Q: The target is a DUF5679 domain-containing protein from the unclassified Parcubacteria group.

Target sequence: MPEIEALCMTCKHDDEAQGKKNMTNVRIEESDGRYSARGDCPDCGSNMFKFMSEGDAKEFAEEAEIEIESGDDE

Starting antibody Fv, with heavy (HC) and light (LC) chains each numbered sequentially: VH: QVQLVQSGAEVKKPGASVKLSCKASGYTFTNHNIHWVRQAPGQSLEWLGWINPRSGNTQYSQKFQDRVTITRDTSARTSYMELSSLRSGDTAVYFCARPGDSGNPFNLDYWGKGTLVTVSS VL: DIQMTQSPDSLAVSLGERATINCKSSQSLFFSDINKNMLAWYQQKPGQPPKVLIYWASTRASGVPDRFSASGSGTDFTLTISSLQAADVAVYYCHQTYNSPLTFGQGTKVEIK

Folding the sequences together gives this model.
Amino acid sequence: MPEIEALCMTCKHDDEAQGKKNMTNVRIEESDGRYSARGDCPDCGSNMFKFMSEGDAKEFAEEAEIEIESGDDE
Amino acid sequence: QVQLVQSGAEVKKPGASVKLSCKASGYTFTNHNIHWVRQAPGQSLEWLGWINPRSGNTQYSQKFQDRVTITRDTSARTSYMELSSLRSGDTAVYFCARPGDSGNPFNLDYWGKGTLVTVSS
Amino acid sequence: DIQMTQSPDSLAVSLGERATINCKSSQSLFFSDINKNMLAWYQQKPGQPPKVLIYWASTRASGVPDRFSASGSGTDFTLTISSLQAADVAVYYCHQTYNSPLTFGQGTKVEIK
Repeated sequence: MPEIEALCMTCKHDDEAQGKKNMTNVRIEESDGRYSARGDCPDCGSNMFKFMSEGDAKEFAEEAEIEIESGDDE
Repeated sequence: QVQLVQSGAEVKKPGASVKLSCKASGYTFTNHNIHWVRQAPGQSLEWLGWINPRSGNTQYSQKFQDRVTITRDTSARTSYMELSSLRSGDTAVYFCARPGDSGNPFNLDYWGKGTLVTVSS
Repeated sequence: DIQMTQSPDSLAVSLGERATINCKSSQSLFFSDINKNMLAWYQQKPGQPPKVLIYWASTRASGVPDRFSASGSGTDFTLTISSLQAADVAVYYCHQTYNSPLTFGQGTKVEIK
């Protein structure tokens, strides 16, 4: 499984939990040509969000075998 | 249109509990944390905690240790905040709020109108 | 806890004049990993919830008029309303998101003189 690594802004508040995390439950979204990843922090469980380039988003979605979702809809 | 619709005002006696609701619409409920923030009359804002509606994970302000519980019902797109062992200092307007898509989940772009809780003997 | 102290507590300014609000934090809000100060400014009118005006210390939120600007770094931050309008009468709060618990300043009430 490919990974999306980002800083967890919530874990920043805890010195022992600081650092980059690999999101869980990742979804890739597109809105008006902007791509992003959403997921959960594996340590604290907070929602995480990261902007991505179109290329990175499409590469991740292909490797993870997921569809790119609309960021504007439920 | 993102909307956070909160339950109505409550009047409680000291020692009781109160459970407030916050119903979300206009976005994917599980995509954003929900925060709870209160404001006593004439005073500043005080953060209580957050919940991730997808995971159910929470973080609470240490000041409210052992008295606050934040939950959600994903099928109802609703978060709840329960505060127990109420005292007169808990009289406040209680807001729910949701972050924007800025990458900082603590910047709160969308707010409910608030629920007044009055604790009096 | 990070204490947030605003000055002044209240401010009366004539229409069209400049309003300046200061905020000090008890420790630095600069997060080097992202090169940003983790401070926001909120506006609150009577009977309404707060509305975010500024995040990252200086970035205006969407839809906030250009007359609102903000600056500062580390522990010292400023919100400026360059030409006060009637709609700007409100209480203004600075808010740090650097550490839990999240904390707000005590507020600055802005009125028309």

A: Every structure and binding effect described here is a computed prediction, not a measurement.

Q: What happens with LC p.Asp33Asn/p.Ser100Leu, in CDR-L1 and CDR-L3?

A: The calculation strongly disfavors the pair, and the starting design remains the incumbent. LC Asp33 rests against target Leu7, while LC Ser100 only grazes target His13. The variant has no reliable docked structure, so neither substitution can be singled out, and such modest contacts do not explain the loss.

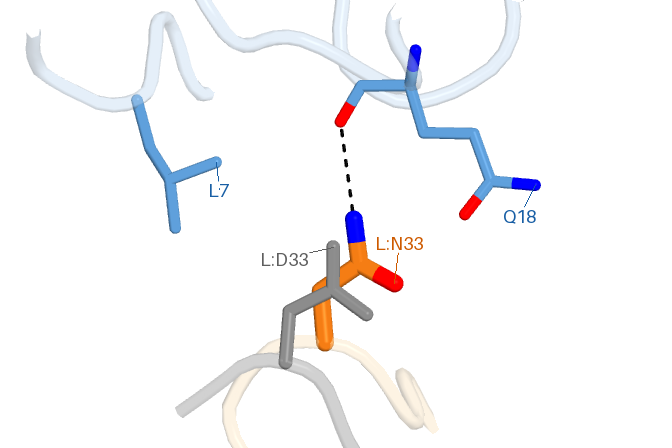
LC p.Asp33Asn near target Leu7 and Gln18, with the old side chain gray, the new one orange and target residues blue. Only one of the repeated predictions is pictured each time, with dashes for its possible hydrogen bonds; the text follows the consensus of the predictions, so the two can differ.

Q: What about LC p.Thr97Ser, in CDR-L3?

A: It is favored and becomes the incumbent. LC Thr97 has no stable contact with the target, whereas the serine hydrogen-bonds through its backbone to target Lys12. LC Phe31 also gains packing against target His13. Because the new bond uses the backbone, dropping the methyl group may help indirectly, by letting the loop settle.

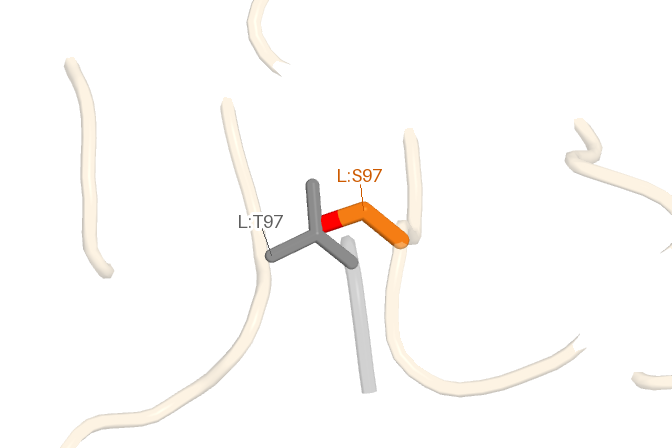
LC p.Thr97Ser, with no target residue near enough to be drawn.

Q: How does HC p.Asn52Phe fare in CDR-H2?

A: It is heavily disfavored. HC Asn52 hydrogen-bonds to target Asp40, Asn47 and the backbone of Gly45, and lies against Ser46 and Asn47. With phenylalanine, no dependable binding arrangement emerges. A bulky ring without donors or acceptors presumably cannot serve this polar site.

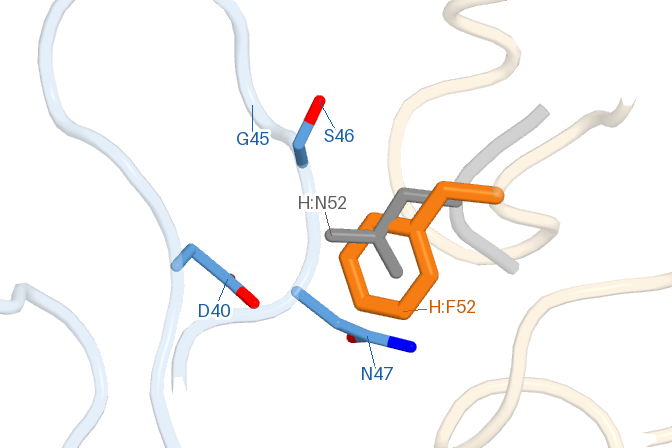
HC p.Asn52Phe beside target Asp40, Gly45, Ser46 and Asn47.

Q: And HC p.Asn52Ser at the same position?

A: The calculation disfavors this by a wide margin too, and again cannot place the antibody with confidence. Being small and polar is evidently not enough. Serine's short hydroxyl side chain probably cannot span target Asp40, Gly45 and Asn47 as the amide does.

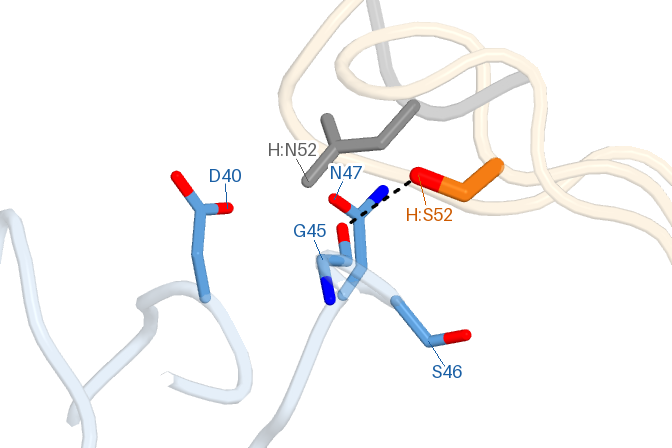
HC p.Asn52Ser with target Asp40, Gly45, Ser46 and Asn47.

Q: What comes of HC p.Tyr27Asn/p.Asn52His, in CDR-H1 and CDR-H2?

A: This design is strongly disfavored. HC Tyr27 only brushes target Glu74, while HC Asn52 holds the hydrogen-bond network just described. The variant's docking is uncertain. The other results at HC position 52 make histidine the likelier cause, though removing the tyrosine could also unsettle CDR-H1.

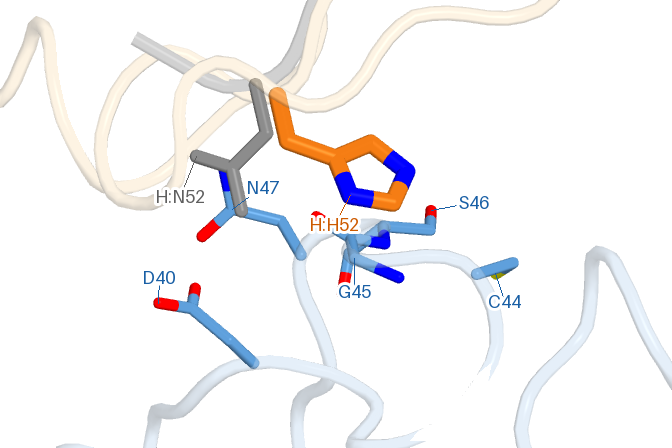
HC p.Asn52His laid onto the earlier design's pose, near target Asp40, Cys44, Gly45, Ser46 and Asn47.

Q: How about HC p.Ser102Gly/LC p.Asp33Gln, in CDR-H3 and CDR-L1?

A: The calculation favors the pair, making it the new incumbent. HC Ser102 has no lasting target contact, and glycine just reaches target Phe49. LC Asp33 by now only skims target Leu7 and Gln18, while the longer, neutral glutamine packs against both. HC Thr28 also gains a hydrogen bond to target Asp72. Glutamine's reach is a plausible benefit, but the two substitutions cannot be credited separately.

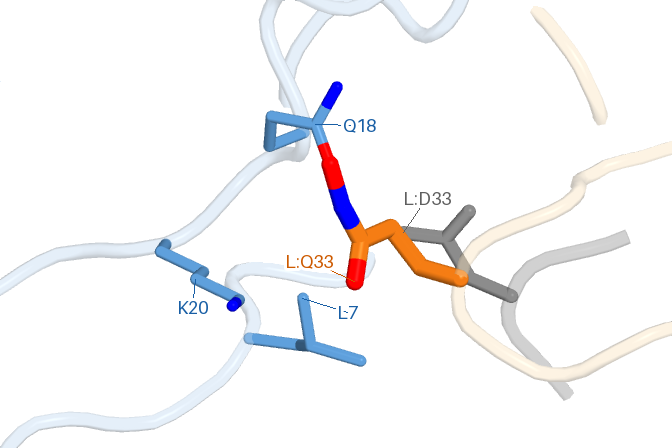
LC p.Asp33Gln near target Leu7, Gln18 and Lys20.

Q: What does HC p.Trp50His do in CDR-H2?

A: It is sharply disfavored. HC Trp50 lies across target Thr10, Cys44, Gly45 and Ser46, and the histidine variant yields no trustworthy complex. Those small residues likely offer a shallow surface that a broad indole covers better than a smaller, more polar imidazole.

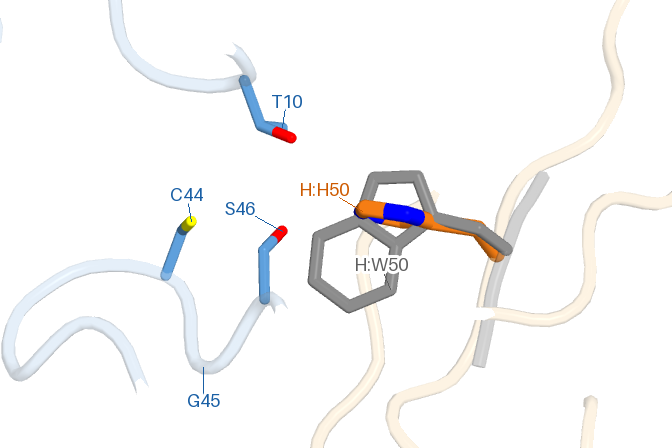
HC p.Trp50His against target Thr10, Cys44, Gly45 and Ser46.

Q: How is HC p.Asn31Glu, in CDR-H1, judged?

A: The calculation disfavors it. HC Asn31 hydrogen-bonds to target Arg27 and Glu29 and packs against Arg38. Glutamate packs against both arginines and forms a salt bridge with Arg27, but loses the bond to Glu29. Hydrogen bonds from HC Thr28 to target Asp72 and from the HC Thr30 backbone to target Asn47 also disappear. A neutral amide can partner both charges, whereas an acid probably suits only the positive side.

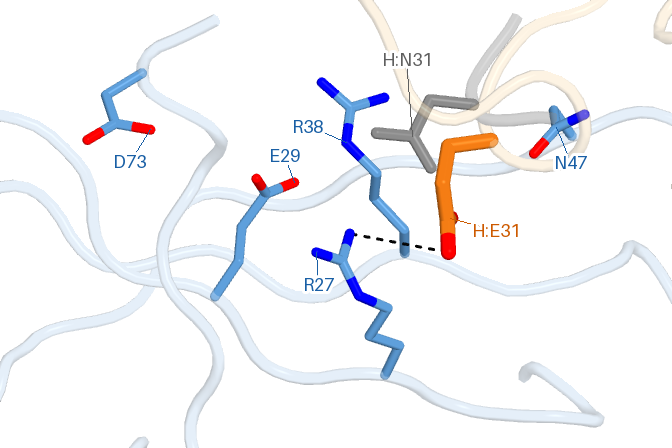
HC p.Asn31Glu among target Arg27, Glu29, Arg38, Asn47 and Asp73.

Q: What about HC p.Asn52His/LC p.Ile34Phe, in CDR-H2 and CDR-L1?

A: The combination is strongly disfavored. The antibody shifts on the target, and HC His52 keeps the hydrogen bond to target Asp40 and packs against Asp40 and Gly45, but no longer bonds to Asn47 or the Gly45 backbone. LC residue 34 moves from target Met9 to Phe49, and LC Trp56 meets target Phe51. Meanwhile HC Thr28, Thr30 and Asn31 each lose a hydrogen bond. The new aromatic contacts apparently cannot offset the polar losses, although neither substitution is isolated.

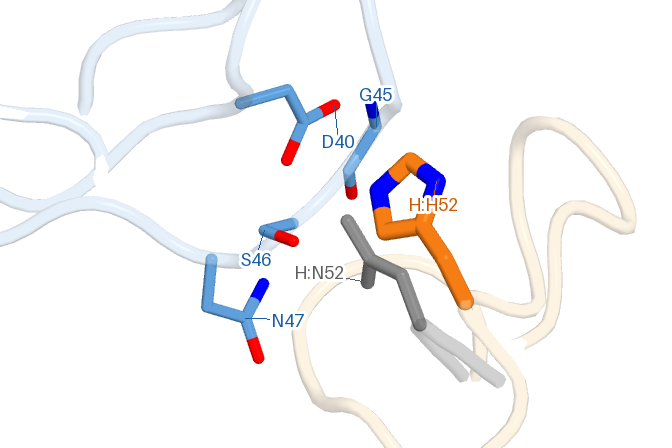
HC p.Asn52His near target Asp40, Gly45, Ser46 and Asn47.

Q: And LC p.Phe31Leu/p.Ser97Thr, in CDR-L1 and CDR-L3?

A: The calculation is indifferent, so the incumbent stays. LC Phe31 packs against target Leu7 and His13, and leucine against Met9 and His13, trading one hydrophobic neighbor for another. Neither serine nor threonine at LC position 97 holds a stable contact here. Serine's earlier advantage may depend on context, or the leucine may mask its loss.

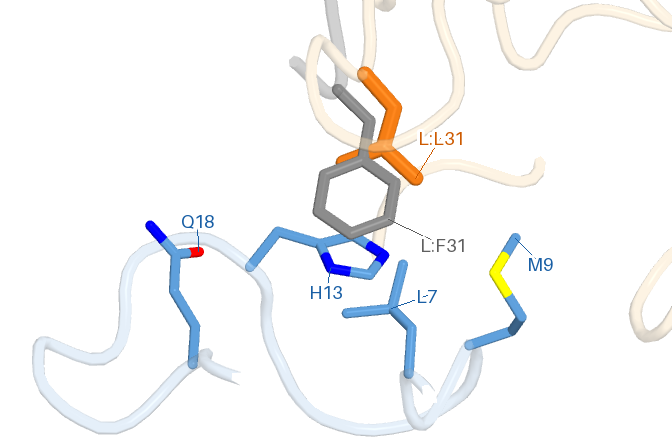
LC p.Phe31Leu near target Leu7, Met9, His13 and Gln18.

Q: How does LC p.Phe31Tyr compare?

A: It is neither favored nor disfavored, and is not retained. Tyrosine keeps target Leu7, exchanges His13 for Met9 and Lys12, and hydrogen-bonds to the Gln18 backbone. Elsewhere, HC Thr28 loses its bond to target Asp72, while an unfavorable approach of HC Asp101 to target Glu74 goes away. The gains and losses may simply cancel.

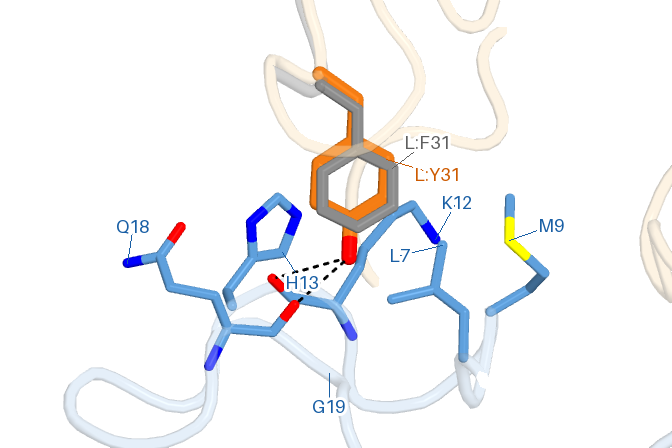
LC p.Phe31Tyr with target Leu7, Met9, Lys12, His13, Gln18 and Gly19.

Q: What follows from LC p.Gln33Lys?

A: The calculation shows no real preference, and glutamine stays. Lysine still lies against target Leu7 but gives up Gln18, and HC Asp101 is no longer close to target Glu74. The added positive charge forms no salt bridge, which may be why it brings no advantage.

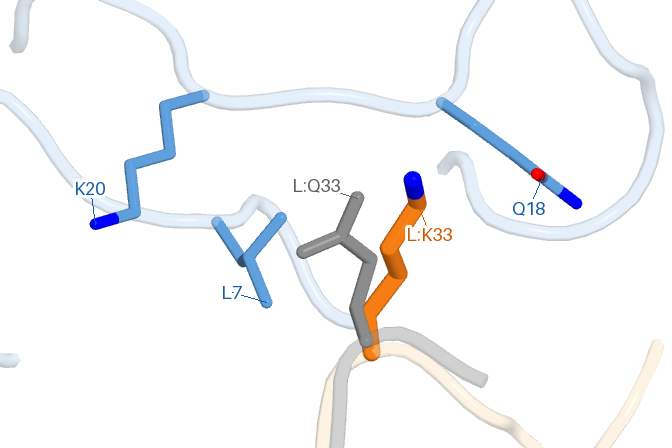
LC p.Gln33Lys near target Leu7, Gln18 and Lys20.

Q: What about HC p.His32Tyr/LC p.Phe31Tyr, in CDR-H1 and CDR-L1?

A: This comes out level with the incumbent, which is kept. HC His32 hydrogen-bonds to target Asp73, whereas tyrosine merely brushes Arg38 and Asn47. LC Tyr31 packs against target Met9 and Lys12 and bonds to the His13 backbone, and LC Gln33 picks up target Asp14 and Glu16. However, HC Thr28 and Asn31 lose their bonds to target Asp72 and Arg27, respectively. Light-chain gains seem to balance heavy-chain losses.

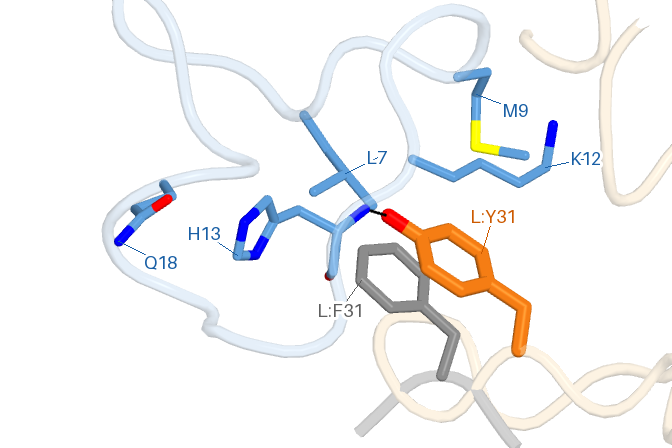
LC p.Phe31Tyr beside target Leu7, Met9, Lys12, His13 and Gln18.

Q: How does HC p.Asn57Gly/p.Gly102His, in CDR-H2 and CDR-H3, turn out?

A: Favored by the calculation, it takes over as incumbent. HC Asn57 packs against target Gly45, while glycine only skims Cys44 and Gly45. Nearby HC Ser55, though, now packs against target Asp40 and Gly45, so removing a side chain may let the loop sit closer. HC His102 loses glycine's faint touch on target Phe49 and has no stable contact in this model. Which substitution matters is unresolved.

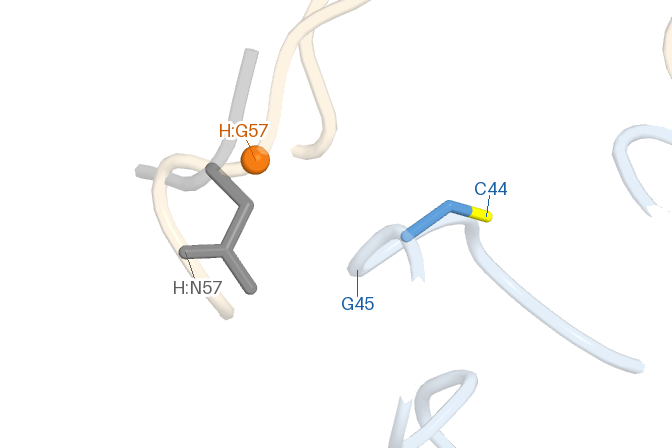
HC p.Asn57Gly next to target Cys44 and Gly45.

Q: What is the result for HC p.Asn31Arg?

A: It is heavily disfavored. Arginine forms salt bridges with target Glu29 and Asp73 and bonds to the backbone from Ser70 to Asp72. Yet it loses asparagine's bond to target Arg27 and brings its positive charge close to Arg38. HC Thr30 and Arg54 both lose bonds to target Asn47, and HC Arg54 stops packing against target Asp40. As with glutamate, a charge at this mixed site appears to disturb neighboring interactions that matter more than the new ones.

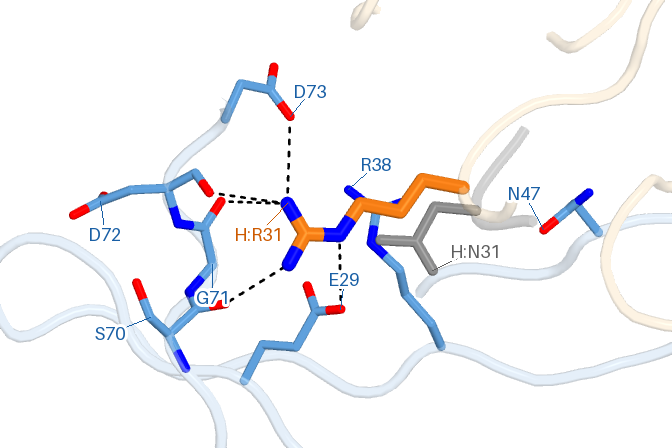
HC p.Asn31Arg among target Glu29, Arg38, Asn47 and Ser70 through Asp73.

Q: And HC p.Asp101Gln, in CDR-H3?

A: The calculation favors it, and it becomes the incumbent. HC Asp101, which pairs with target Arg38 in the starting design, by now sits near the like-charged Glu74. Glutamine packs against that glutamate, bonds to the target Asp72 backbone, and uses its own backbone to bond to target Arg38. HC Val2 and Tyr110 also gain contact with target Glu74, and HC Asn31 bonds to target Asp72. Removing the repulsion probably lets the target's acidic tail settle against the heavy chain.

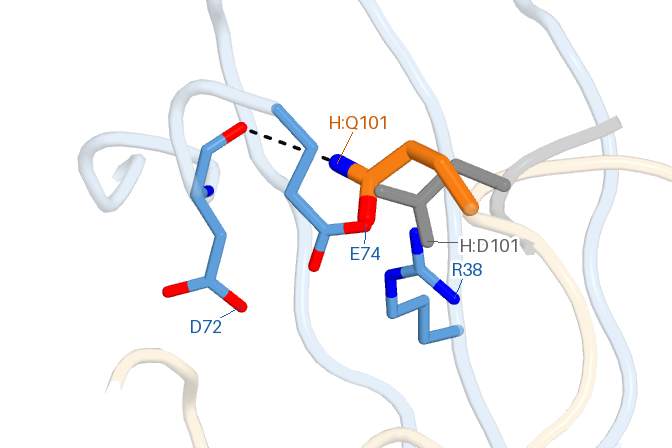
HC p.Asp101Gln with target Arg38, Asp72 and Glu74.

Q: What does LC p.Gln33Met change?

A: The calculation rates it about equal, so the incumbent stands. LC Gln33 here packs against target Gln18 and hydrogen-bonds to its side chain and backbone. Methionine gives up those bonds but packs against Gln18 and Lys20. As with lysine, a long, flexible side chain seems adequate without them.

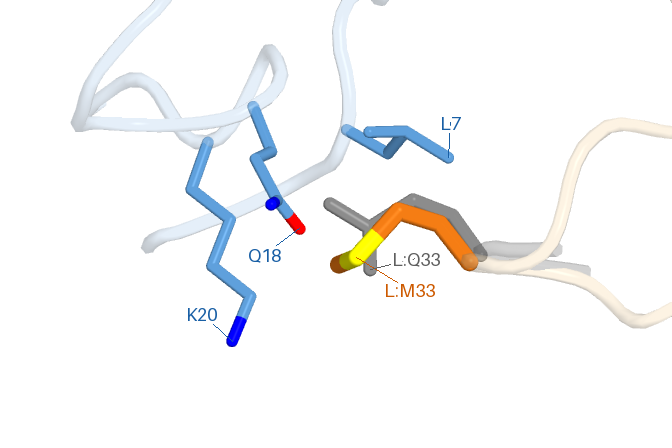
LC p.Gln33Met near target Leu7, Gln18 and Lys20.

Q: Which design is best overall?

A: The one carrying HC p.Asn57Gly/p.Asp101Gln/p.Ser102His and LC p.Asp33Gln/p.Thr97Ser. The calculation strongly favors it over the start and models its interface with confidence.

Its sequence: VH: QVQLVQSGAEVKKPGASVKLSCKASGYTFTNHNIHWVRQAPGQSLEWLGWINPRSGGTQYSQKFQDRVTITRDTSARTSYMELSSLRSGDTAVYFCARPGQHGNPFNLDYWGKGTLVTVSS VL: DIQMTQSPDSLAVSLGERATINCKSSQSLFFSQINKNMLAWYQQKPGQPPKVLIYWASTRASGVPDRFSASGSGTDFTLTISSLQAADVAVYYCHQSYNSPLTFGQGTKVEIK

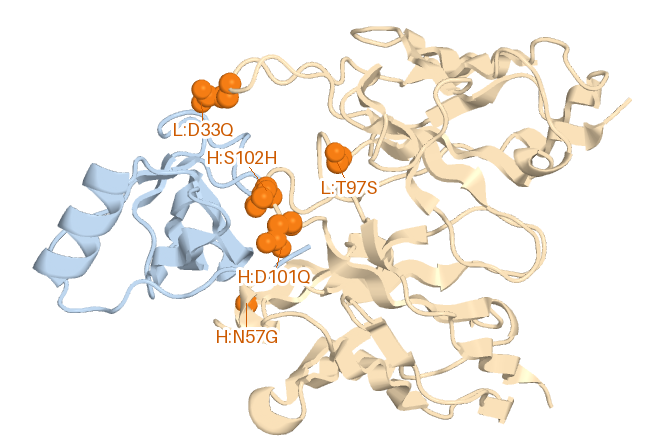
The whole final complex, with the target pale blue, the binder pale orange and side chains that differ from the start as orange spheres.

Q: What does this target want from a binder?

A: The predictions favor a closely fitted polar core on target Asp40 and Gly45 to Asn47. HC Asn52 supplies a compact amide there, supported by HC Asn33, Ser55 and the salt bridge from HC Arg54 to target Asp40. Beside it, HC Trp50 provides a broad aromatic face.

Neutral amides are also favored where the target mixes charges: HC Asn31 between target Arg27, Glu29 and Arg38, and HC Gln101 by target Arg38 and the acidic tail, whose Glu74 pairs with HC Arg98.

Hydrophobic side chains at HC Pro105 and Phe106 and LC Phe31 and Met38 cover target Met9 and its neighbors, and in the final model HC His102 reaches target Phe49 and Phe51. CDR-L1 looks more forgiving, accepting leucine or tyrosine at position 31 and long side chains at position 33.

The predictions argue against replacing HC Asn52, shrinking HC Trp50, charging HC position 31, or placing an acid near target Glu74. Extra contacts are not expected to improve binding when they cost the heavy chain its established hydrogen bonds.